# Side-chain changes in a minibinder against a thymidylate kinase-like protein

The target was a thymidylate kinase-like domain-containing protein from Bacteroidota.

Target sequence: MKASSFLITGNDLVGKTTLINQLVPYLNSLGLKTISNKNDLYKTSVMHTIQSLLDDANNTKDFIQINSLFLVTFLIDSIKYKPDPNVILIQDSYACRTIAFCYANQLNPITELLDAYKDHFFPFDVTIHLKASIECRKDRLNAKLNSNNQDQLIITDQEKVRKMDQYLNDIVKTRKYFLQVDTSSLTISQVFEQVKVYVNNFI

Starting binder sequence: GLLEEVLKVLNGTDDLKILDEVKEFIKKQLKESNDINLAMIGAIAAPEIYSKSGSEEAASEIFDAIDEHLKKFL

Predicted starting complex, target first:
Amino acid sequence: MKASSFLITGNDLVGKTTLINQLVPYLNSLGLKTISNKNDLYKTSVMHTIQSLLDDANNTKDFIQINSLFLVTFLIDSIKYKPDPNVILIQDSYACRTIAFCYANQLNPITELLDAYKDHFFPFDVTIHLKASIECRKDRLNAKLNSNNQDQLIITDQEKVRKMDQYLNDIVKTRKYFLQVDTSSLTISQVFEQVKVYVNNFI
Amino acid sequence: GLLEEVLKVLNGTDDLKILDEVKEFIKKQLKESNDINLAMIGAIAAPEIYSKSGSEEAASEIFDAIDEHLKKFL
């Protein structure tokens, strides 16, 4: 199957950015026009509004508001975004991570909506799920100078982090084409090689 | 609540007239309300209305209302 949309997902501190920075140049070097993206797919003026609101909500740790605003953008995408089959999209994070967070943190009424409507989100062709042990992610957090509120949960509430890992794992396993890579004991090159081998099946 | 009532109506019908009434109700609530979280109700309803009616235009009307609603909170 030839794929044009690849989701790179995983909790914080699992190496998504590093992988994307290797994967995009690789695919372009093969003559395959490739771009990366994070968050909303359909770019509208509403996203500027939402970004300002997210900055405020992040400061107050209003997780219901934060995740609702992300989900609004993803639901707009489900109707308005029209993929270009001649361009490979490498997406950094999307709805499945937000969904997993909402369930793990019991963010009602969002979870009631997701029980009924989680299949409305844009269906990426291939999903790459990066994983790492809590211990490995703690080490990465200690090296990080600027952490966000979700990063700090690995220190403050490991039970919710573990639940988020489980929910995300369960969601990814429902995808038709997925790869899960535990990065805890792998080098950057080893992770990239595993992902590259898998991705090459779809180009 | 309001969300549950909207979802109950949407789940129970394929009637285009009722779908249009739900769309107009949601647009009115977004216009009149100061509750930022109503944006989520509209965002869930729009894909369902699109799926049942085939009307991207109906969904776009809701998204425009969401845009105007969110601007109240800047």

All structures and effects on binding described here were computed, and none was measured in an experiment.

## The lysine patch and the edge of helix 4

The first design made the change E56->A in binder helix 4, where the glutamate lay against target I79 and formed salt bridges with target K80 and K82. The modelled interaction became far weaker. Alanine held no steady contact, and a new salt bridge from binder D64 to K80 did not compensate. A methyl group was probably too short to reach this patch, and the parent sequence was retained.

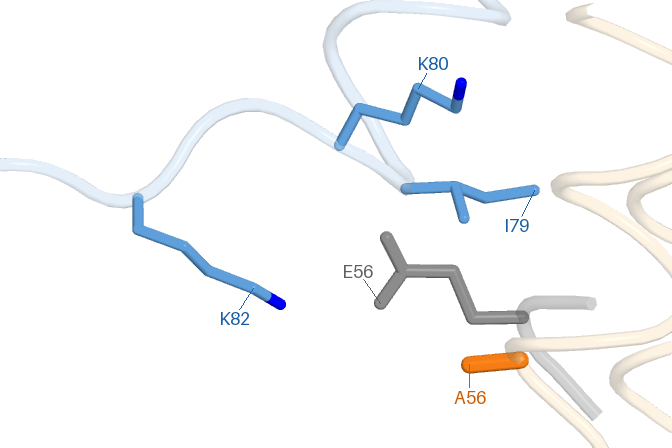
E56->A near target I79, K80 and K82, with the old side chain in gray, the new one in orange and target residues in blue. In every panel, a dashed line is a polar contact in that particular model; a bond that most other predictions lack is treated as absent in the text.

One turn along the helix, S60->D replaced a serine that was hydrogen-bonded to target K80. This design ranked higher and became the parent sequence. The aspartate formed a salt bridge with the same lysine, and pairing opposite charges was the likely advantage over a neutral hydroxyl.

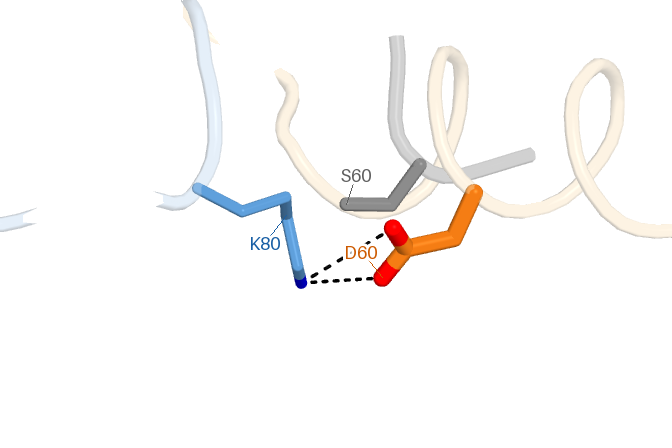
S60->D beside target K80.

Near the end of helix 4, F73->M exchanged a ring that only grazed target L53. The design scored below the parent sequence and was set aside. Methionine brushed L53 and Q65, while the distant binder E48 lost its contacts with target Y117 and H120. The local contacts did not explain the decline.

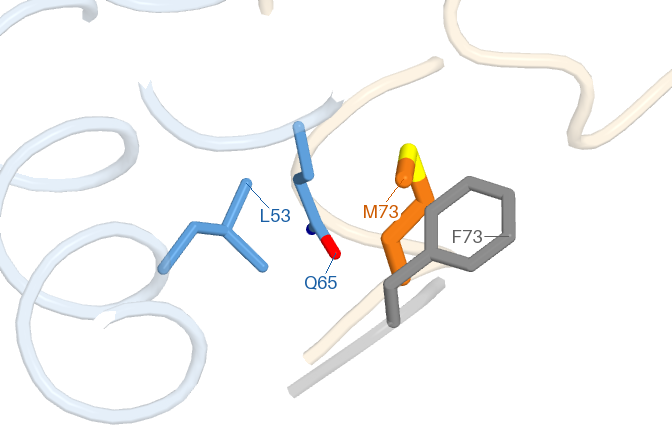
F73->M with target L53 and Q65.

## The hydrophobic surface around target I79

Y50->A/F63->T altered two aromatic binder residues, Y50 resting on target I79 and F63 on I76 and I79. The predicted interaction weakened, so neither change was kept. Threonine still reached both isoleucines, but alanine had no lasting partner, and binder I44 lost target L75 and L113 while gaining A116. Smaller side chains may have covered this nonpolar surface less well, although the two effects could not be separated.

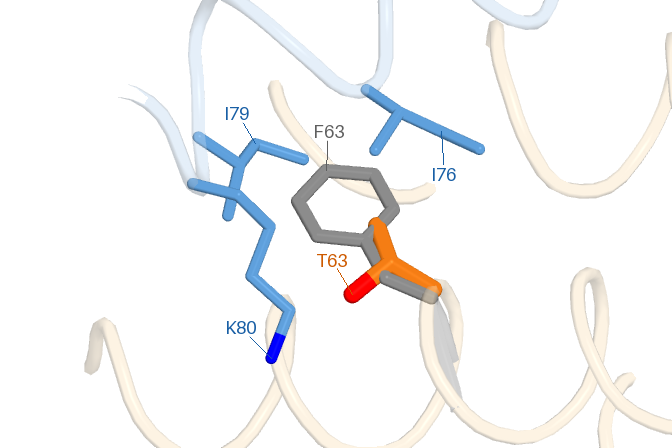
F63->T with target I76, I79 and K80, the old binder laid onto the new pose.

The next design, N37->F/P47->F, lay in binder helix 3, where N37 was hydrogen-bonded to target Q65 and P47 touched I79. It scored above the parent sequence and replaced it. F37 lay across target I64, Q65 and S68, while F47 reached L75, I79, Y117 and H120. The rings plausibly buried more surface, and removing a proline may have steadied the helix, but neither change was tested alone.

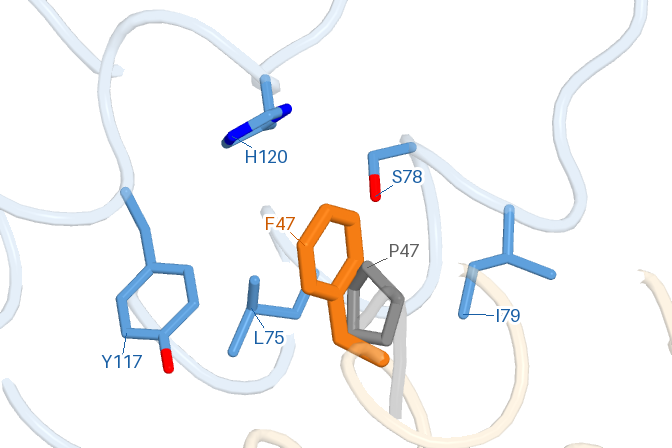
P47->F among target L75, S78, I79, Y117 and H120.

F63->Y added a hydroxyl to a binder ring that now contacted target I76, I79 and K80. The ranking was essentially unchanged, and the parent sequence kept its phenylalanine. Tyrosine retained I76 and K80 but not I79, and it made no hydrogen bond to the target, so the hydroxyl apparently had little to offer.

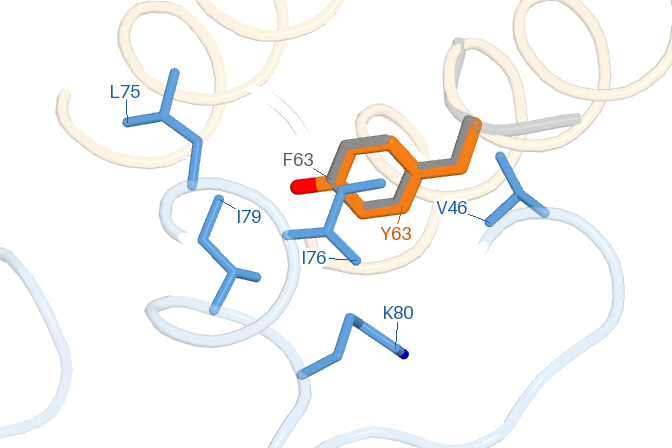
F63->Y with target V46, L75, I76, I79 and K80.

## The flanks of the site and the face of helix 3

In F37->Y/L74->F, the affected residues were binder F37, against target I64, Q65 and S68, and the terminal L74, against S52 and L53. The design scored level with the parent sequence and was not adopted. Y37 kept the same neighbours and added a hydrogen bond to the Q65 backbone, while F74 moved to target H48 and T49. The new bond may merely have replaced one to water, or been offset by binder D67 losing its hold on target V46.

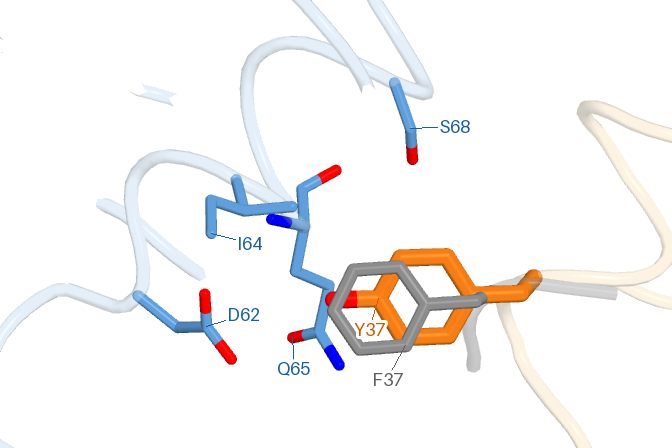
F37->Y with target D62, I64, Q65 and S68.

I44->Y changed a helix 3 residue seated against target L113 and Y117. The modelled interaction grew weaker, and isoleucine stayed. Tyrosine met the same residues, but contacts slipped elsewhere: binder F37 left target Q65 and gained P109, A59 left I79, and I66 left V46. This suggested that the larger, more polar ring disturbed the seating of both helices.

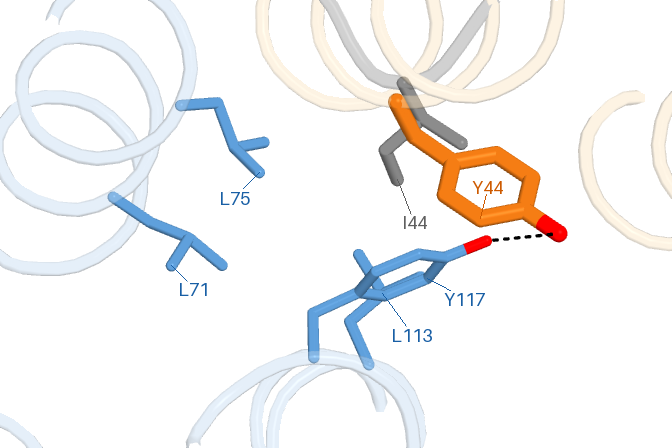
I44->Y with target L71, L75, L113 and Y117.

A46->S/F63->I combined changes at binder A46, which scarcely reached target I79, and F63, which covered I76, I79 and K80. The design ranked alongside the parent sequence, which was retained. Serine remained marginal, and isoleucine contacted target V46, I76 and K80. A branched hydrophobic side chain thus seemed able to stand in for the ring at position 63.

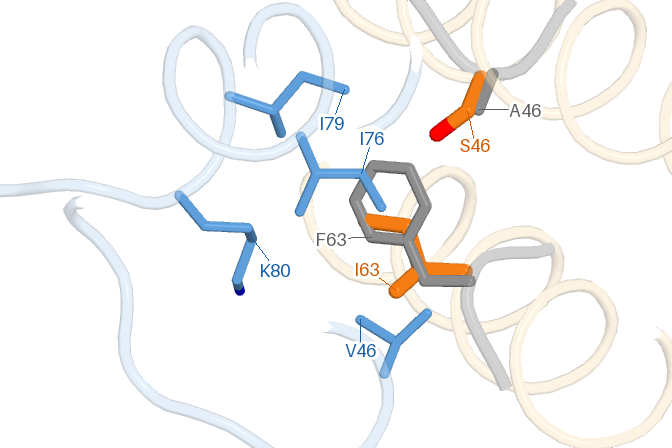
F63->I and A46->S near target V46, I76, I79 and K80.

## Polar contacts along the rim

E48->K/L70->I reversed the charge of a binder residue hydrogen-bonded to target Y117 and reshaped one nestled against I50, L53 and L69. The predicted interaction was about as strong as before, and neither change was carried forward. K48 only skimmed Y117. I70 kept L69 but shifted to target S45, V46 and T49, with a backbone hydrogen bond to T49. Either the E48 bond mattered little or new contacts balanced its loss.

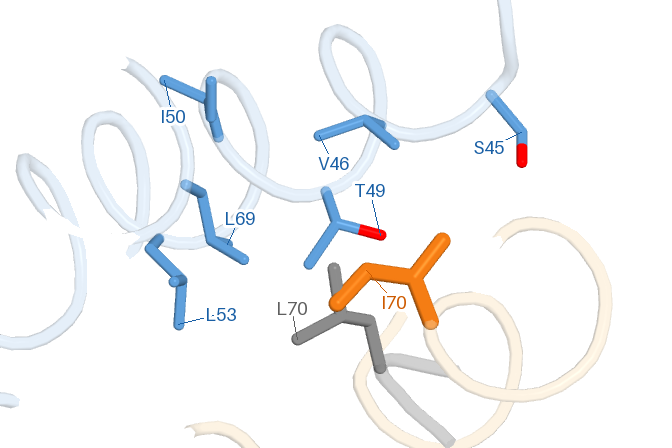
L70->I with target S45, V46, T49, I50, L53 and L69.

I36->S/E56->Y replaced binder I36, which leaned on target Q65, and E56, which was salt-bridged to K80 and K82. The design scored neither appreciably above nor below the parent sequence and was not kept. Serine formed a hydrogen bond with Q65, while tyrosine lay along I79 and K80 and hydrogen-bonded to K82. Read alongside the alanine result, this suggested that position 56 needed a side chain able to engage the lysine patch, though not necessarily a charged one.

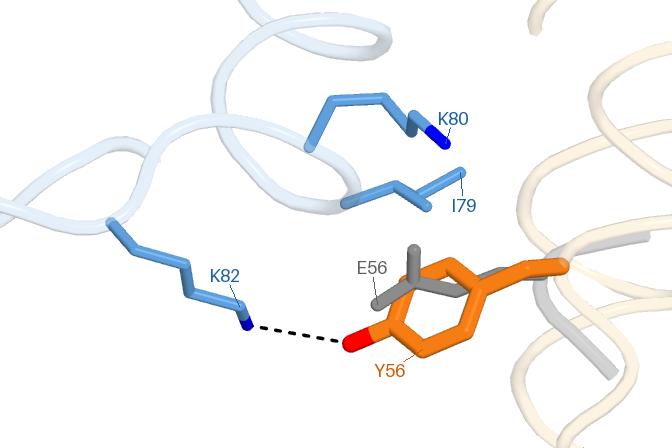
E56->Y with target I79, K80 and K82.

## Binder positions 73 and 7

F73->Y returned to the binder ring at the margin of target L53. The ranking held steady, as did the parent sequence. Tyrosine was just as loosely associated with L53, and no other contacts changed, consistent with a hydroxyl that stayed clear of the interface.

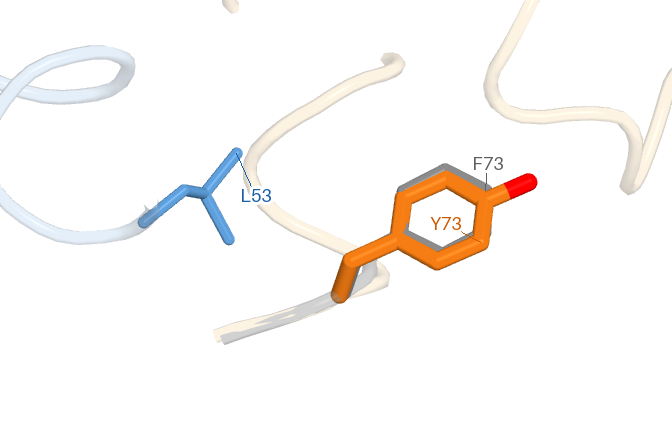
F73->Y near target L53.

In binder helix 1, L7->E placed a charge where leucine by then made only glancing contact with target Y117. The modelled interaction became neither stronger nor weaker to any real degree, and leucine was retained. Glutamate was equally remote from Y117, so the position probably lay too far out for its chemistry to matter to the target.

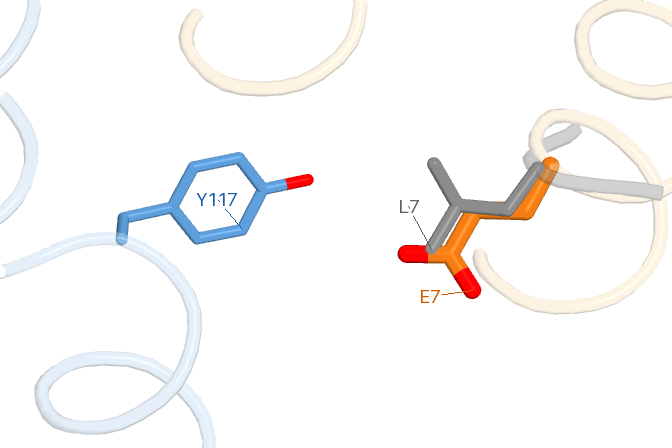
L7->E near target Y117.

## The surfaces around target Y117 and T49

F47->M/D67->S altered both interface helices. Binder F47 contacted target L75, I79, Y117 and H120, while D67 lay against S45 and V46 and hydrogen-bonded to S45, T49 and the V46 backbone. This design ranked lower and was discarded. Methionine kept only Y117 and H120, serine hardly reached V46, and binder F37 slid from target I64 and Q65 towards P109 and L113. Reduced hydrophobic coverage, lost hydrogen bonds or both could have been responsible.

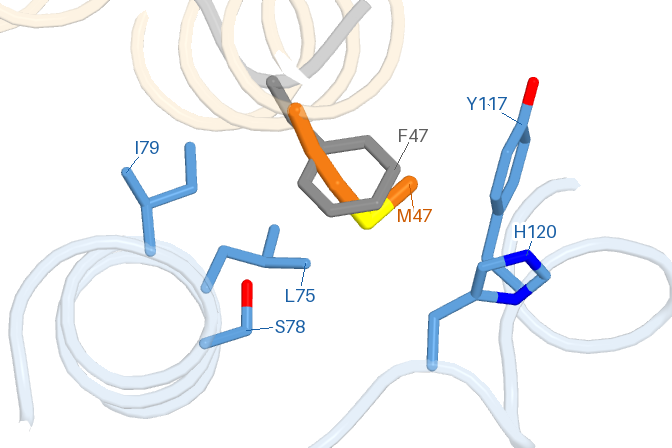
F47->M among target L75, S78, I79, Y117 and H120.

F73->R/L74->F changed the binder's C-terminus, where F73 brushed target L53 and L74 rested on S52 and L53. The design scored on a par with the parent sequence, which stayed in place. Arginine found no stable partner, and F74 settled against T49 and S52. The terminus appeared tolerant, which left the earlier decline with methionine at position 73 unexplained.

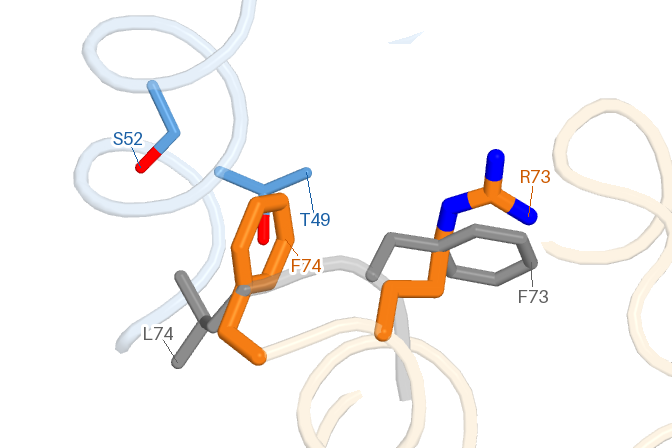
L74->F and F73->R near target T49 and S52, the old binder laid onto the new pose.

## What the target favoured in a binder

The best design carried N37->F/P47->F/S60->D. It ranked far above the starting binder, and its interface was predicted with confidence.

Final binder sequence: GLLEEVLKVLNGTDDLKILDEVKEFIKKQLKESNDIFLAMIGAIAAFEIYSKSGSEEAADEIFDAIDEHLKKFL

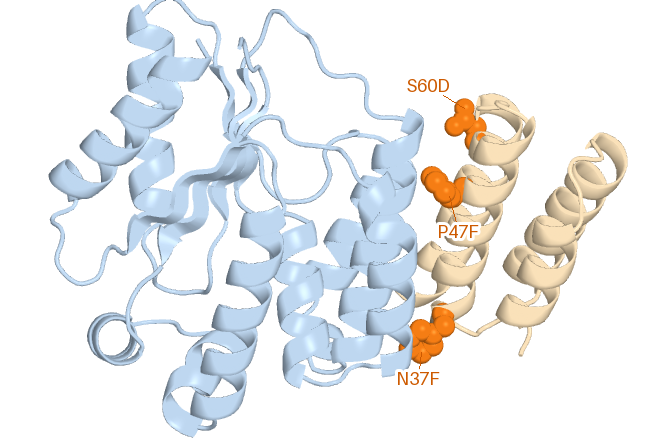
The final complex, with the target in pale blue, the binder in pale orange and side chains that differ from the start as orange spheres.

The predictions favoured a broad hydrophobic face on binder helix 3. F37 covered target I64, Q65 and S68, and F47 spanned L75, I79, Y117 and H120, with the benefit shown only for the two rings together. Between them, M40, A43 and I44 met target L71, V72, L75 and L113, although M40 and A43 were never varied. Position 44 did better with isoleucine than with tyrosine.

On helix 4, the predictions favoured aspartate at position 60 opposite target K80, and at position 56 a long side chain with a polar tip, such as glutamate, reaching K80 and K82. Position 63 accepted phenylalanine, tyrosine or isoleucine against target I76. Further along, D67 supplied hydrogen bonds around target S45 and T49, and leucine or isoleucine at position 70 contacted L69.

The clearest change to avoid was alanine at position 56. Tyrosine at 44, methionine at 73, and the paired changes to smaller or slimmer side chains at 50 and 63 or at 47 and 67 also weakened the modelled interaction. The changes tried at binder positions 7, 36, 46, 48 and 74 appeared tolerated, mostly in combination with others, but brought no predicted gain.